# Side-chain edits in a minibinder against a DUF4166 domain-containing protein

The target was the DUF4166 domain-containing protein from *Vannielia litorea*.

Target sequence: MTSPFAEALGADFTRLPPAVQALHAGPGRWAGQAEVTRGSHPLARLGLALGHFPPAGRGPVTVEIAPEGQGEAWVRRFGTHEMRSHIAPGPVERIGAITVALRLTADPEGISIAIDSTRAFGLPIPGWLAPRSISREGVDAQGRFTFDIGARLPGGALLIRYTGWLAPA

Starting binder sequence: DDDYYDDDDDDDYDDEIYEEAERMMKKIRRLLDRYRREAAGSSDEDEIERAYRRFLRNALRVFLAFVEEMN

The predicted pose of the binder on its target:
Amino acid sequence: MTSPFAEALGADFTRLPPAVQALHAGPGRWAGQAEVTRGSHPLARLGLALGHFPPAGRGPVTVEIAPEGQGEAWVRRFGTHEMRSHIAPGPVERIGAITVALRLTADPEGISIAIDSTRAFGLPIPGWLAPRSISREGVDAQGRFTFDIGARLPGGALLIRYTGWLAPA
Amino acid sequence: DDDYYDDDDDDDYDDEIYEEAERMMKKIRRLLDRYRREAAGSSDEDEIERAYRRFLRNALRVFLAFVEEMN
Repeated sequence: MTSPFAEALGADFTRLPPAVQALHAGPGRWAGQAEVTRGSHPLARLGLALGHFPPAGRGPVTVEIAPEGQGEAWVRRFGTHEMRSHIAPGPVERIGAITVALRLTADPEGISIAIDSTRAFGLPIPGWLAPRSISREGVDAQGRFTFDIGARLPGGALLIRYTGWLAPA
Repeated sequence: DDDYYDDDDDDDYDDEIYEEAERMMKKIRRLLDRYRREAAGSSDEDEIERAYRRFLRNALRVFLAFVEEMN
């Protein structure tokens, strides 16, 4: 079964760096290091709570990816904190109470991830309040999968940002 | 090693915010459903517009009450 990211990218997926292709090749276990920055704006605190986003800091991270329905369950652990999401074809990702429709763009160095729409508790969030993605996946000089995933509120205040790398566990 | 994440207070506070937000969104969903029923039951565009404005006003009140509760 093709991962939702690979399915959405089609032929463009095969031109991505090997580490990015491997991460999105389907079920697997990954481990690495991450740094997490949380926004401090009151609306950012709301979003952080709704998504069960990780605490700020730096340390070990693991990602387990497994089949779930027509998509994948992603279990990210930042230290002892678990952030669970489901990525369905589209791709559409559910993170806690938040659901985002994603738009992916590939280039030779990685994937840029944009948000087309956001729902909370199943209700659509109007565009003037919805988060903006600042997200990219790629590779570092050592050939490891890297992530720089985050979002800002429309006024520019940070919601969340987590950056780091992963290697096969 | 100095690696770790600072999660002592955030988990409890986030849980409280999550629960209050869920209650708020249930109220907003009920307001939206009411608007949808009123709009579907009318052929008068002015009645539909007034119903929509009531929905927006009431939804805003619910949101502002949530914000005040969380301060």

All structures and binding effects were predicted from modelled interfaces, and none was measured.

## D3K+I17A+F63V+F66M

D3K+I17A+F63V+F66M was evaluated for its effect on binding, and the prediction was unfavorable. Binder Ile17 had rested against target Arg45, Leu46 and Ala49, whereas alanine only grazed the last two. Binder Met66 made less contact with target Leu46 than phenylalanine had, and Val63 lost a faint contact with target Leu43. Binder Lys3 gained a backbone hydrogen bond to target Arg58, but Tyr4 lost its own. Thinner hydrophobic packing against the target helix probably explained the decline, and the starting design remained the parent sequence.

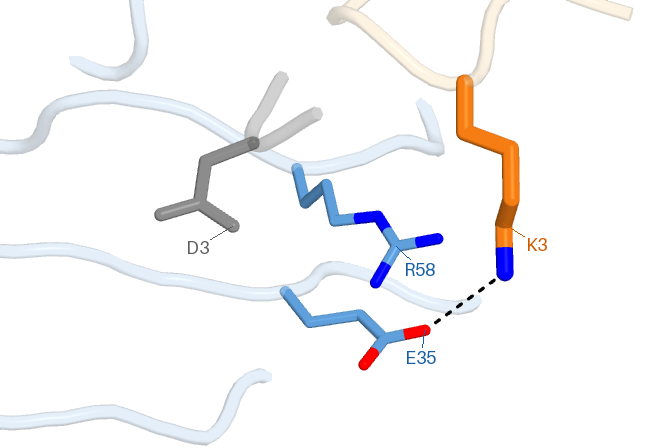
D3K near target Glu35 and Arg58, with the old binder laid onto the new pose, the old side chain gray, the new one orange and target residues blue. Throughout, dashed lines are the polar contacts of just the one model drawn; only those that persist from model to model count as bonds in the text.

## M25F

After M25F, the binder was predicted to bind more tightly. Methionine at this position in the binder's first helix had lain against target Phe121 and Leu123. Phenylalanine kept both contacts and also reached target Ala120 and Ile125, suggesting that a broad, rigid ring covered this hydrophobic patch better than a flexible chain. The variant became the parent sequence.

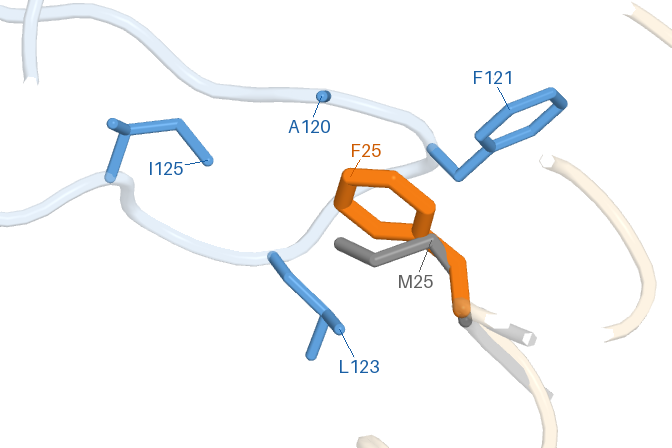
M25F with target Ala120, Phe121, Leu123 and Ile125.

## D3Q+D11T+Y13D+A21W

With D3Q+D11T+Y13D+A21W, predicted affinity fell far below that of the parent sequence. All four original residues had made only light contacts, with binder Ala21 facing target Leu46, Leu50 and Phe121. The variant could not be placed reliably on the target, so its contacts offered no explanation. Tryptophan may have been too large for the space around position 21, but that edit was not isolated. None of the edits was kept.

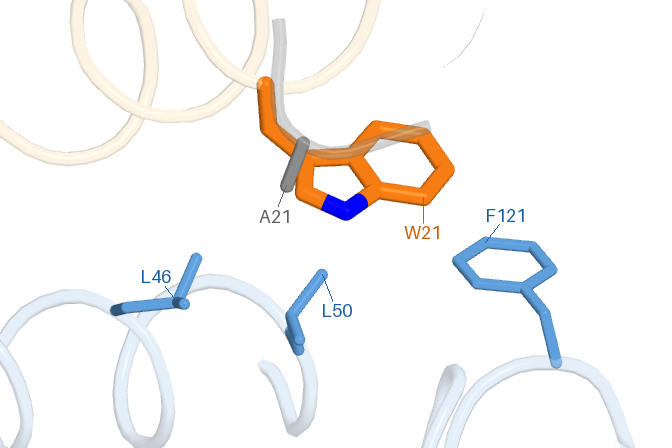
A21W with target Leu46, Leu50 and Phe121.

## Y13W+D14E+F25M+I28L

The Y13W+D14E+F25M+I28L substitutions sharply reduced predicted affinity. Binder Trp13 lay more fully against target Arg45 than tyrosine had, and Glu14 preserved the salt bridge to target Arg38. However, returning binder position 25 to methionine gave up target Ile125, and Leu28 only brushed the target Leu123 that isoleucine had packed against. Poorer coverage of this hydrophobic patch was a plausible contributor, consistent with the earlier M25F result. The parent sequence was retained.

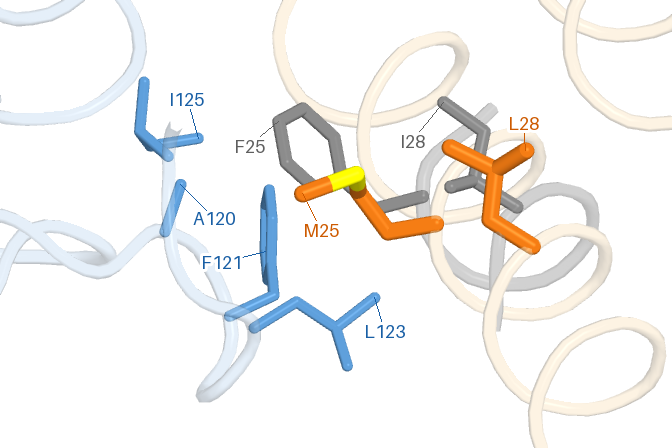
F25M+I28L with target Ala120, Phe121, Leu123 and Ile125.

## D8S+D10T+N71D

D8S+D10T+N71D was assessed as neutral for predicted binding. Binder positions 8 and 71 made no lasting contact with the target before or after. Binder Thr10 stayed against target Arg38 but could not form the salt bridge that aspartate had made. That charge pair appeared dispensable, perhaps because binder Asp14 also paired with the same arginine. The variant was not adopted.

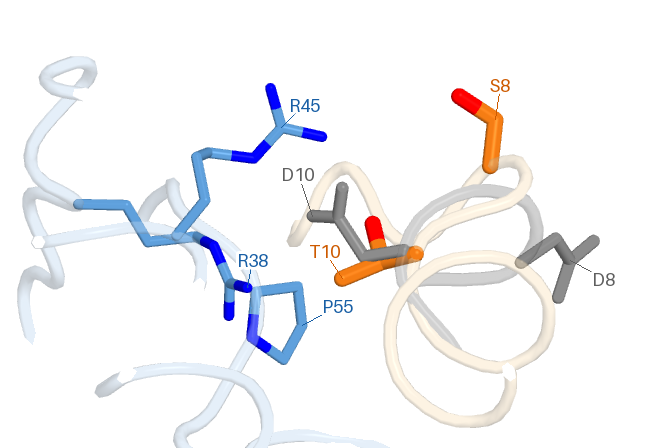
D8S+D10T with target Arg38, Arg45 and Pro55.

## R30A

After R30A, the binder was expected to bind about as before. Neither arginine nor alanine at this position in the binder's first helix engaged the target, which probably explained why removing a long, charged side chain mattered so little. The parent sequence kept Arg30.

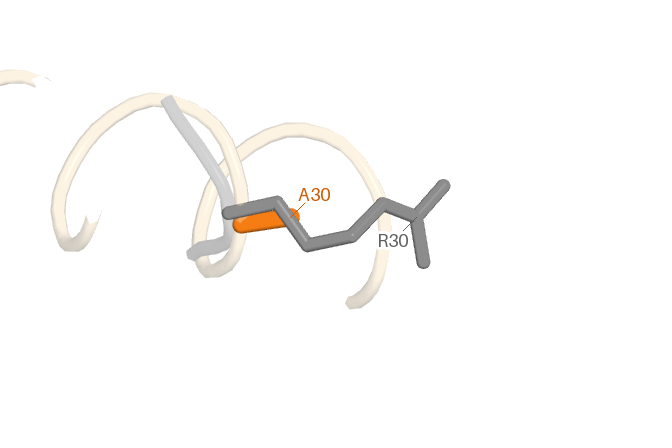
R30A, with no target residue close enough to be drawn.

## N71D

With N71D alone, the predicted affinity of the parent sequence was essentially retained. The binder's C-terminal residue formed no persistent target contact as either asparagine or aspartate, so the added negative charge had no evident partner. The edit was not carried forward from this variant.

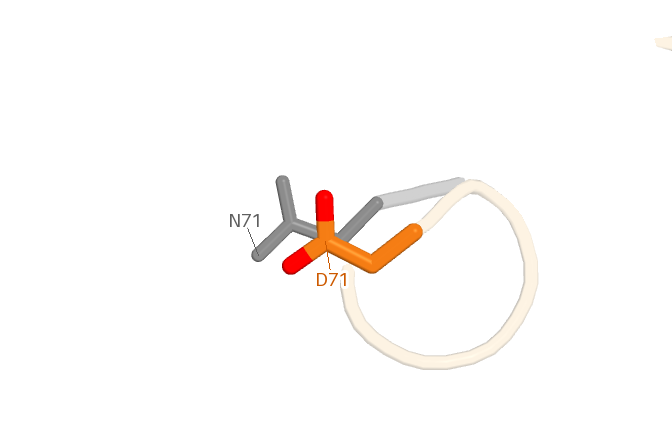
N71D, with no target residue near enough to be shown.

## Y13D+L32Y+F63L+M70I

The Y13D+L32Y+F63L+M70I substitutions enhanced predicted affinity. Binder Tyr32 settled against target Leu123, which leucine had only skimmed, and Leu63 preserved the contact with target Leu43. The backbone of binder Ile70 hydrogen-bonded to target Arg45, where methionine had made no stable contact, while Asp13 gave up a marginal contact with that arginine.

Elsewhere, binder Tyr18, Met24 and Val67 gained contacts with target Ala49, Leu46 and Pro42, respectively, and Ile17 lost target Leu46. Wider hydrophobic coverage and the new hydrogen bond may both have helped, but no single edit could be credited. All four entered the parent sequence.

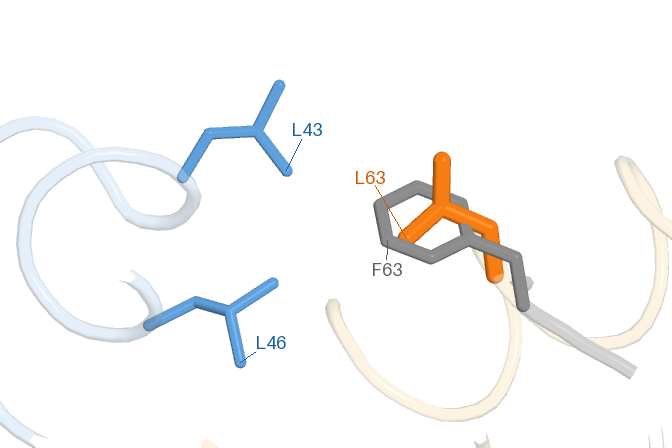
F63L with target Leu43 and Leu46.

## A21L+I28W+F66Y

Evaluation of A21L+I28W+F66Y gave an unfavorable binding prediction. Binder Leu21 pressed against target Leu46 and Leu50, which alanine had only approached, and Tyr66 kept the contact with target Leu46. Binder Trp28, despite its size, made less contact with target Leu123 than isoleucine had.

Other contacts shifted: binder Leu56 and Leu60 reached target Pro126 and Trp128, while Ile17 traded target Arg45 for Leu46 and Met24 lost Leu46. The added bulk may have altered how the helices sat on the target without improving the fit. The parent sequence was unchanged.

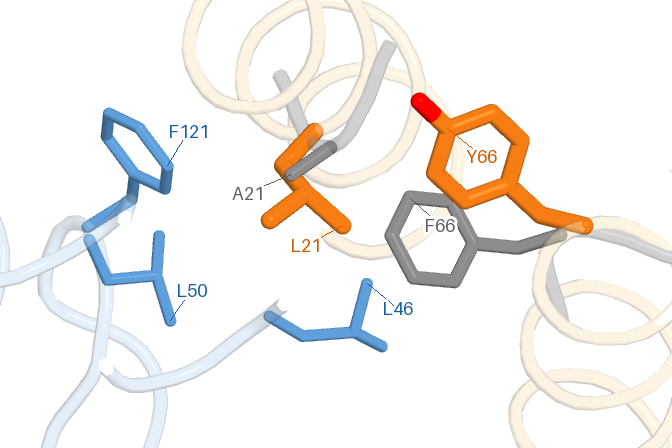
A21L+F66Y with target Leu46, Leu50 and Phe121.

## A21L+I70V

After A21L+I70V, the binder was predicted to bind much more loosely. Binder Leu21 again contacted target Leu46 and Leu50, and Ile17 again shifted from target Arg45 to Leu46. Binder Val70 lacked the backbone hydrogen bond to target Arg45, and Asp7 lost its contacts with target Pro55 and Thr80. Every variant that enlarged position 21 had fared worse, suggesting limited room there, although each carried other edits. Both edits were discarded.

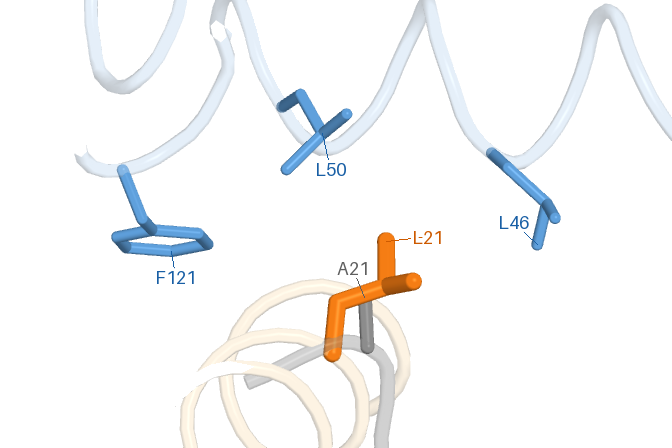
A21L with target Leu46, Leu50 and Phe121.

## Y5M+D6N+I17S

Y5M+D6N+I17S left predicted affinity greatly diminished relative to the parent sequence. Binder Tyr5 had lain across target Val36, Pro55, the Gly57 to Pro60 stretch, Phe78 and Gly79, and had hydrogen-bonded to the backbone of target Ala34, Gly59 and Pro60. Methionine contacted only target Ala56, taking over the backbone hydrogen bond that binder position 6 lost.

Binder Ser17 no longer reached target Arg45 and only grazed Ala49. Binder Tyr4 moved against target Val36 and Gly57, but this apparently could not make up for the losses at positions 5 and 17. The variant was set aside.

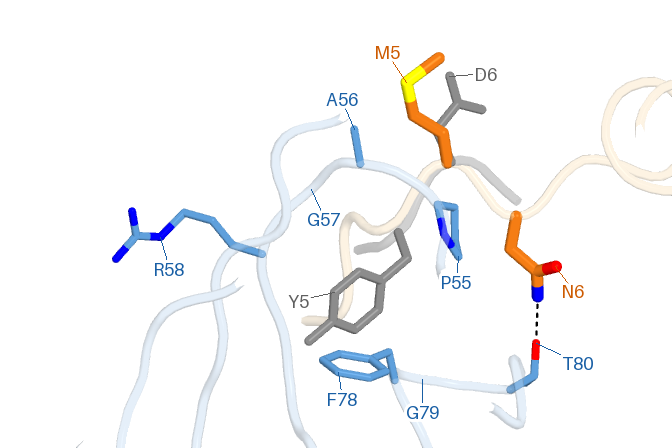
Y5M+D6N with target Pro55, Ala56, Gly57, Arg58, Phe78, Gly79 and Thr80.

## Y4R+Y5I+D11A+F25Y

The Y4R+Y5I+D11A+F25Y substitutions markedly lowered predicted affinity. Binder Ile5 kept part of the tyrosine's packing but none of its hydrogen bonds. Binder Arg4 lost the backbone hydrogen bond to target Arg58, and Ala11 lost a light contact with target His81.

Binder Tyr25 held target Phe121 and Leu123 but not Leu50, Ala120 or Ile125, and Arg29 no longer bonded to the backbone of target Phe121. A hydroxyl may have been poorly suited to this nonpolar site, though the simultaneous loss of Tyr5 prevented a firm attribution. The parent sequence stood.

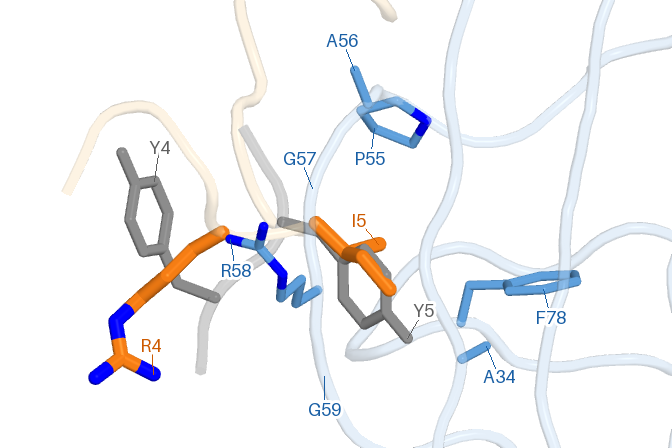
Y4R+Y5I with target Ala34, Pro55, Ala56, Gly57, Arg58, Gly59 and Phe78.

## V67L+N71D

V67L+N71D was evaluated, and the predicted effect on binding was favorable. In the binder's second helix, Val67 had reached only target Pro42, whereas the longer leucine also covered target Leu43 and Leu46. Binder Asp71 sat more closely against target Pro42 than asparagine had. Binder Ile17 regained target Leu46, while Met24 lost it and Tyr18 lost target Ala49. Because N71D alone had been neutral in an earlier parent sequence, the leucine was the likelier source of the gain. Both edits were carried forward.

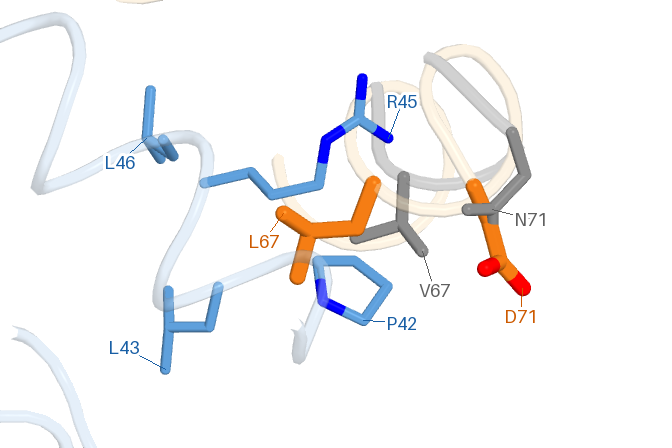
V67L+N71D with target Pro42, Leu43, Arg45 and Leu46.

## D10T+A21S+F55Y

After D10T+A21S+F55Y, tighter binding was predicted. Binder Thr10 exchanged the salt bridge to target Arg38 for packing against Arg38 and Pro55, while Tyr5 lost its contact with that proline. Binder Ser21 remained small and kept alanine's light contacts with target Leu46, Leu50 and Phe121. Binder position 55 stayed clear of the target. These modest changes did not clearly explain the gain, especially as D10T had earlier been part of a neutral variant. This variant became the parent sequence.

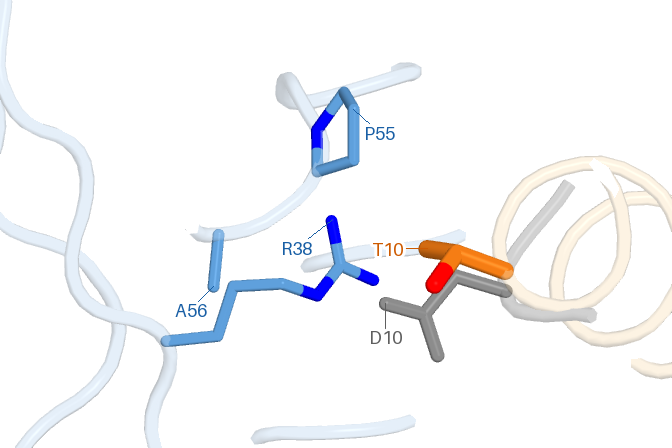
D10T with target Arg38, Pro55 and Ala56.

## F25G+Y52V+I70V

With F25G+Y52V+I70V, predicted affinity dropped steeply from that of the parent sequence. Binder Phe25 had covered target Leu50, Ala120, Phe121 and Leu123, Tyr52 had brushed target Pro126, and Ile70 had hydrogen-bonded through its backbone to target Arg45. No dependable bound arrangement emerged for the variant. Glycine removed the aromatic ring and tends to destabilize helices, making it a likely contributor, but I70V had also appeared in another strongly unfavorable variant. The edits were not kept.

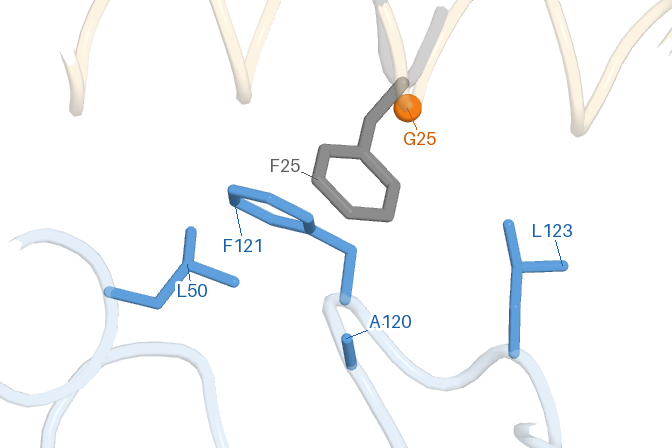
F25G with target Leu50, Ala120, Phe121 and Leu123.

## Y4F

The Y4F substitution was neutral with respect to predicted affinity. Binder position 4 bonded to target Arg58 backbone to backbone in both forms, so the tyrosine hydroxyl appeared unnecessary. Binder Tyr5 regained target Pro55 and Asp7 hydrogen-bonded to the backbone of target Thr80, without appreciable benefit. The parent sequence kept Tyr4.

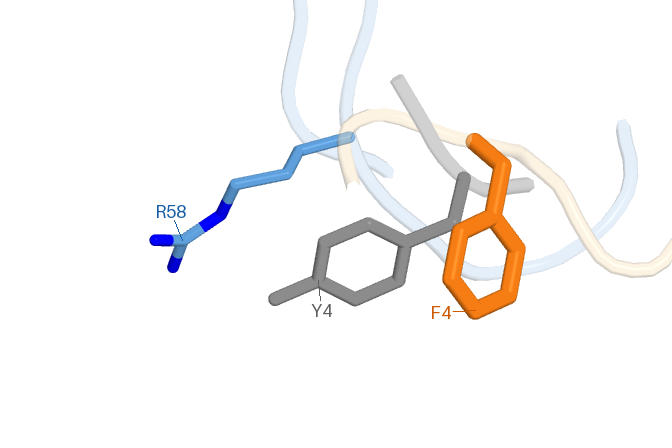
Y4F with target Arg58.

## Final design and preferences of the target

The best design was the parent sequence established by D10T+A21S+F55Y. It carried D10T+Y13D+A21S+M25F+L32Y+F55Y+F63L+V67L+M70I+N71D and was predicted to bind far better than the starting design, with a confidently modelled interface.

Final binder sequence: DDDYYDDDDTDDDDDEIYEESERMFKKIRRLYDRYRREAAGSSDEDEIERAYRRYLRNALRVLLAFLEEID

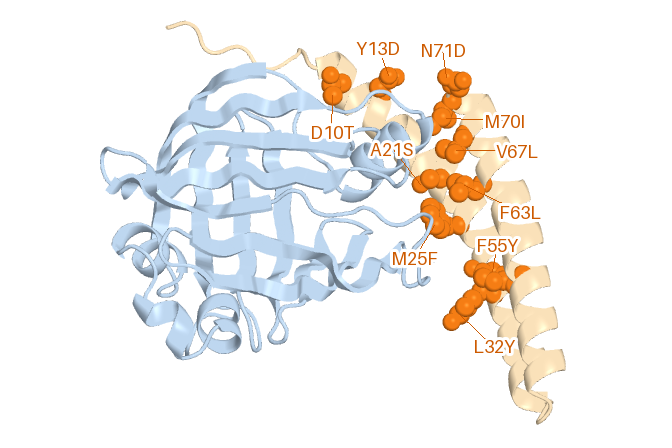
The final complex, with the target pale blue, the binder pale orange and side chains that differ from the start shown as orange spheres.

The predictions favored hydrophobic coverage of the target patch around Phe121 and Leu123. Phenylalanine at binder position 25 was the best-supported choice, being the only edit that improved the design on its own. It was flanked by binder Tyr18, Ile28 and Tyr32, with Arg29 hydrogen-bonding to the target backbone. Against the target helix from Pro42 to Leu50, the favored binder residues were nonpolar Ile17, Phe66 and Leu67, together with Ile70 and a small residue at position 21.

Along the target strand from Gly57 to Pro60, the predictions favored binder Tyr5, which combined ring packing with hydrogen bonding. Binder positions 4 and 6 added backbone hydrogen bonds beside it. Binder Asp14 supplied a salt bridge to target Arg38, whereas the charge at position 10 appeared dispensable.

The predictions disfavored variants that replaced binder Tyr5, Phe25 or Ile28, shortened Ile17 or Ile70, or placed leucine or tryptophan at position 21. Most of this evidence came from combined edits, so the individual costs remained uncertain.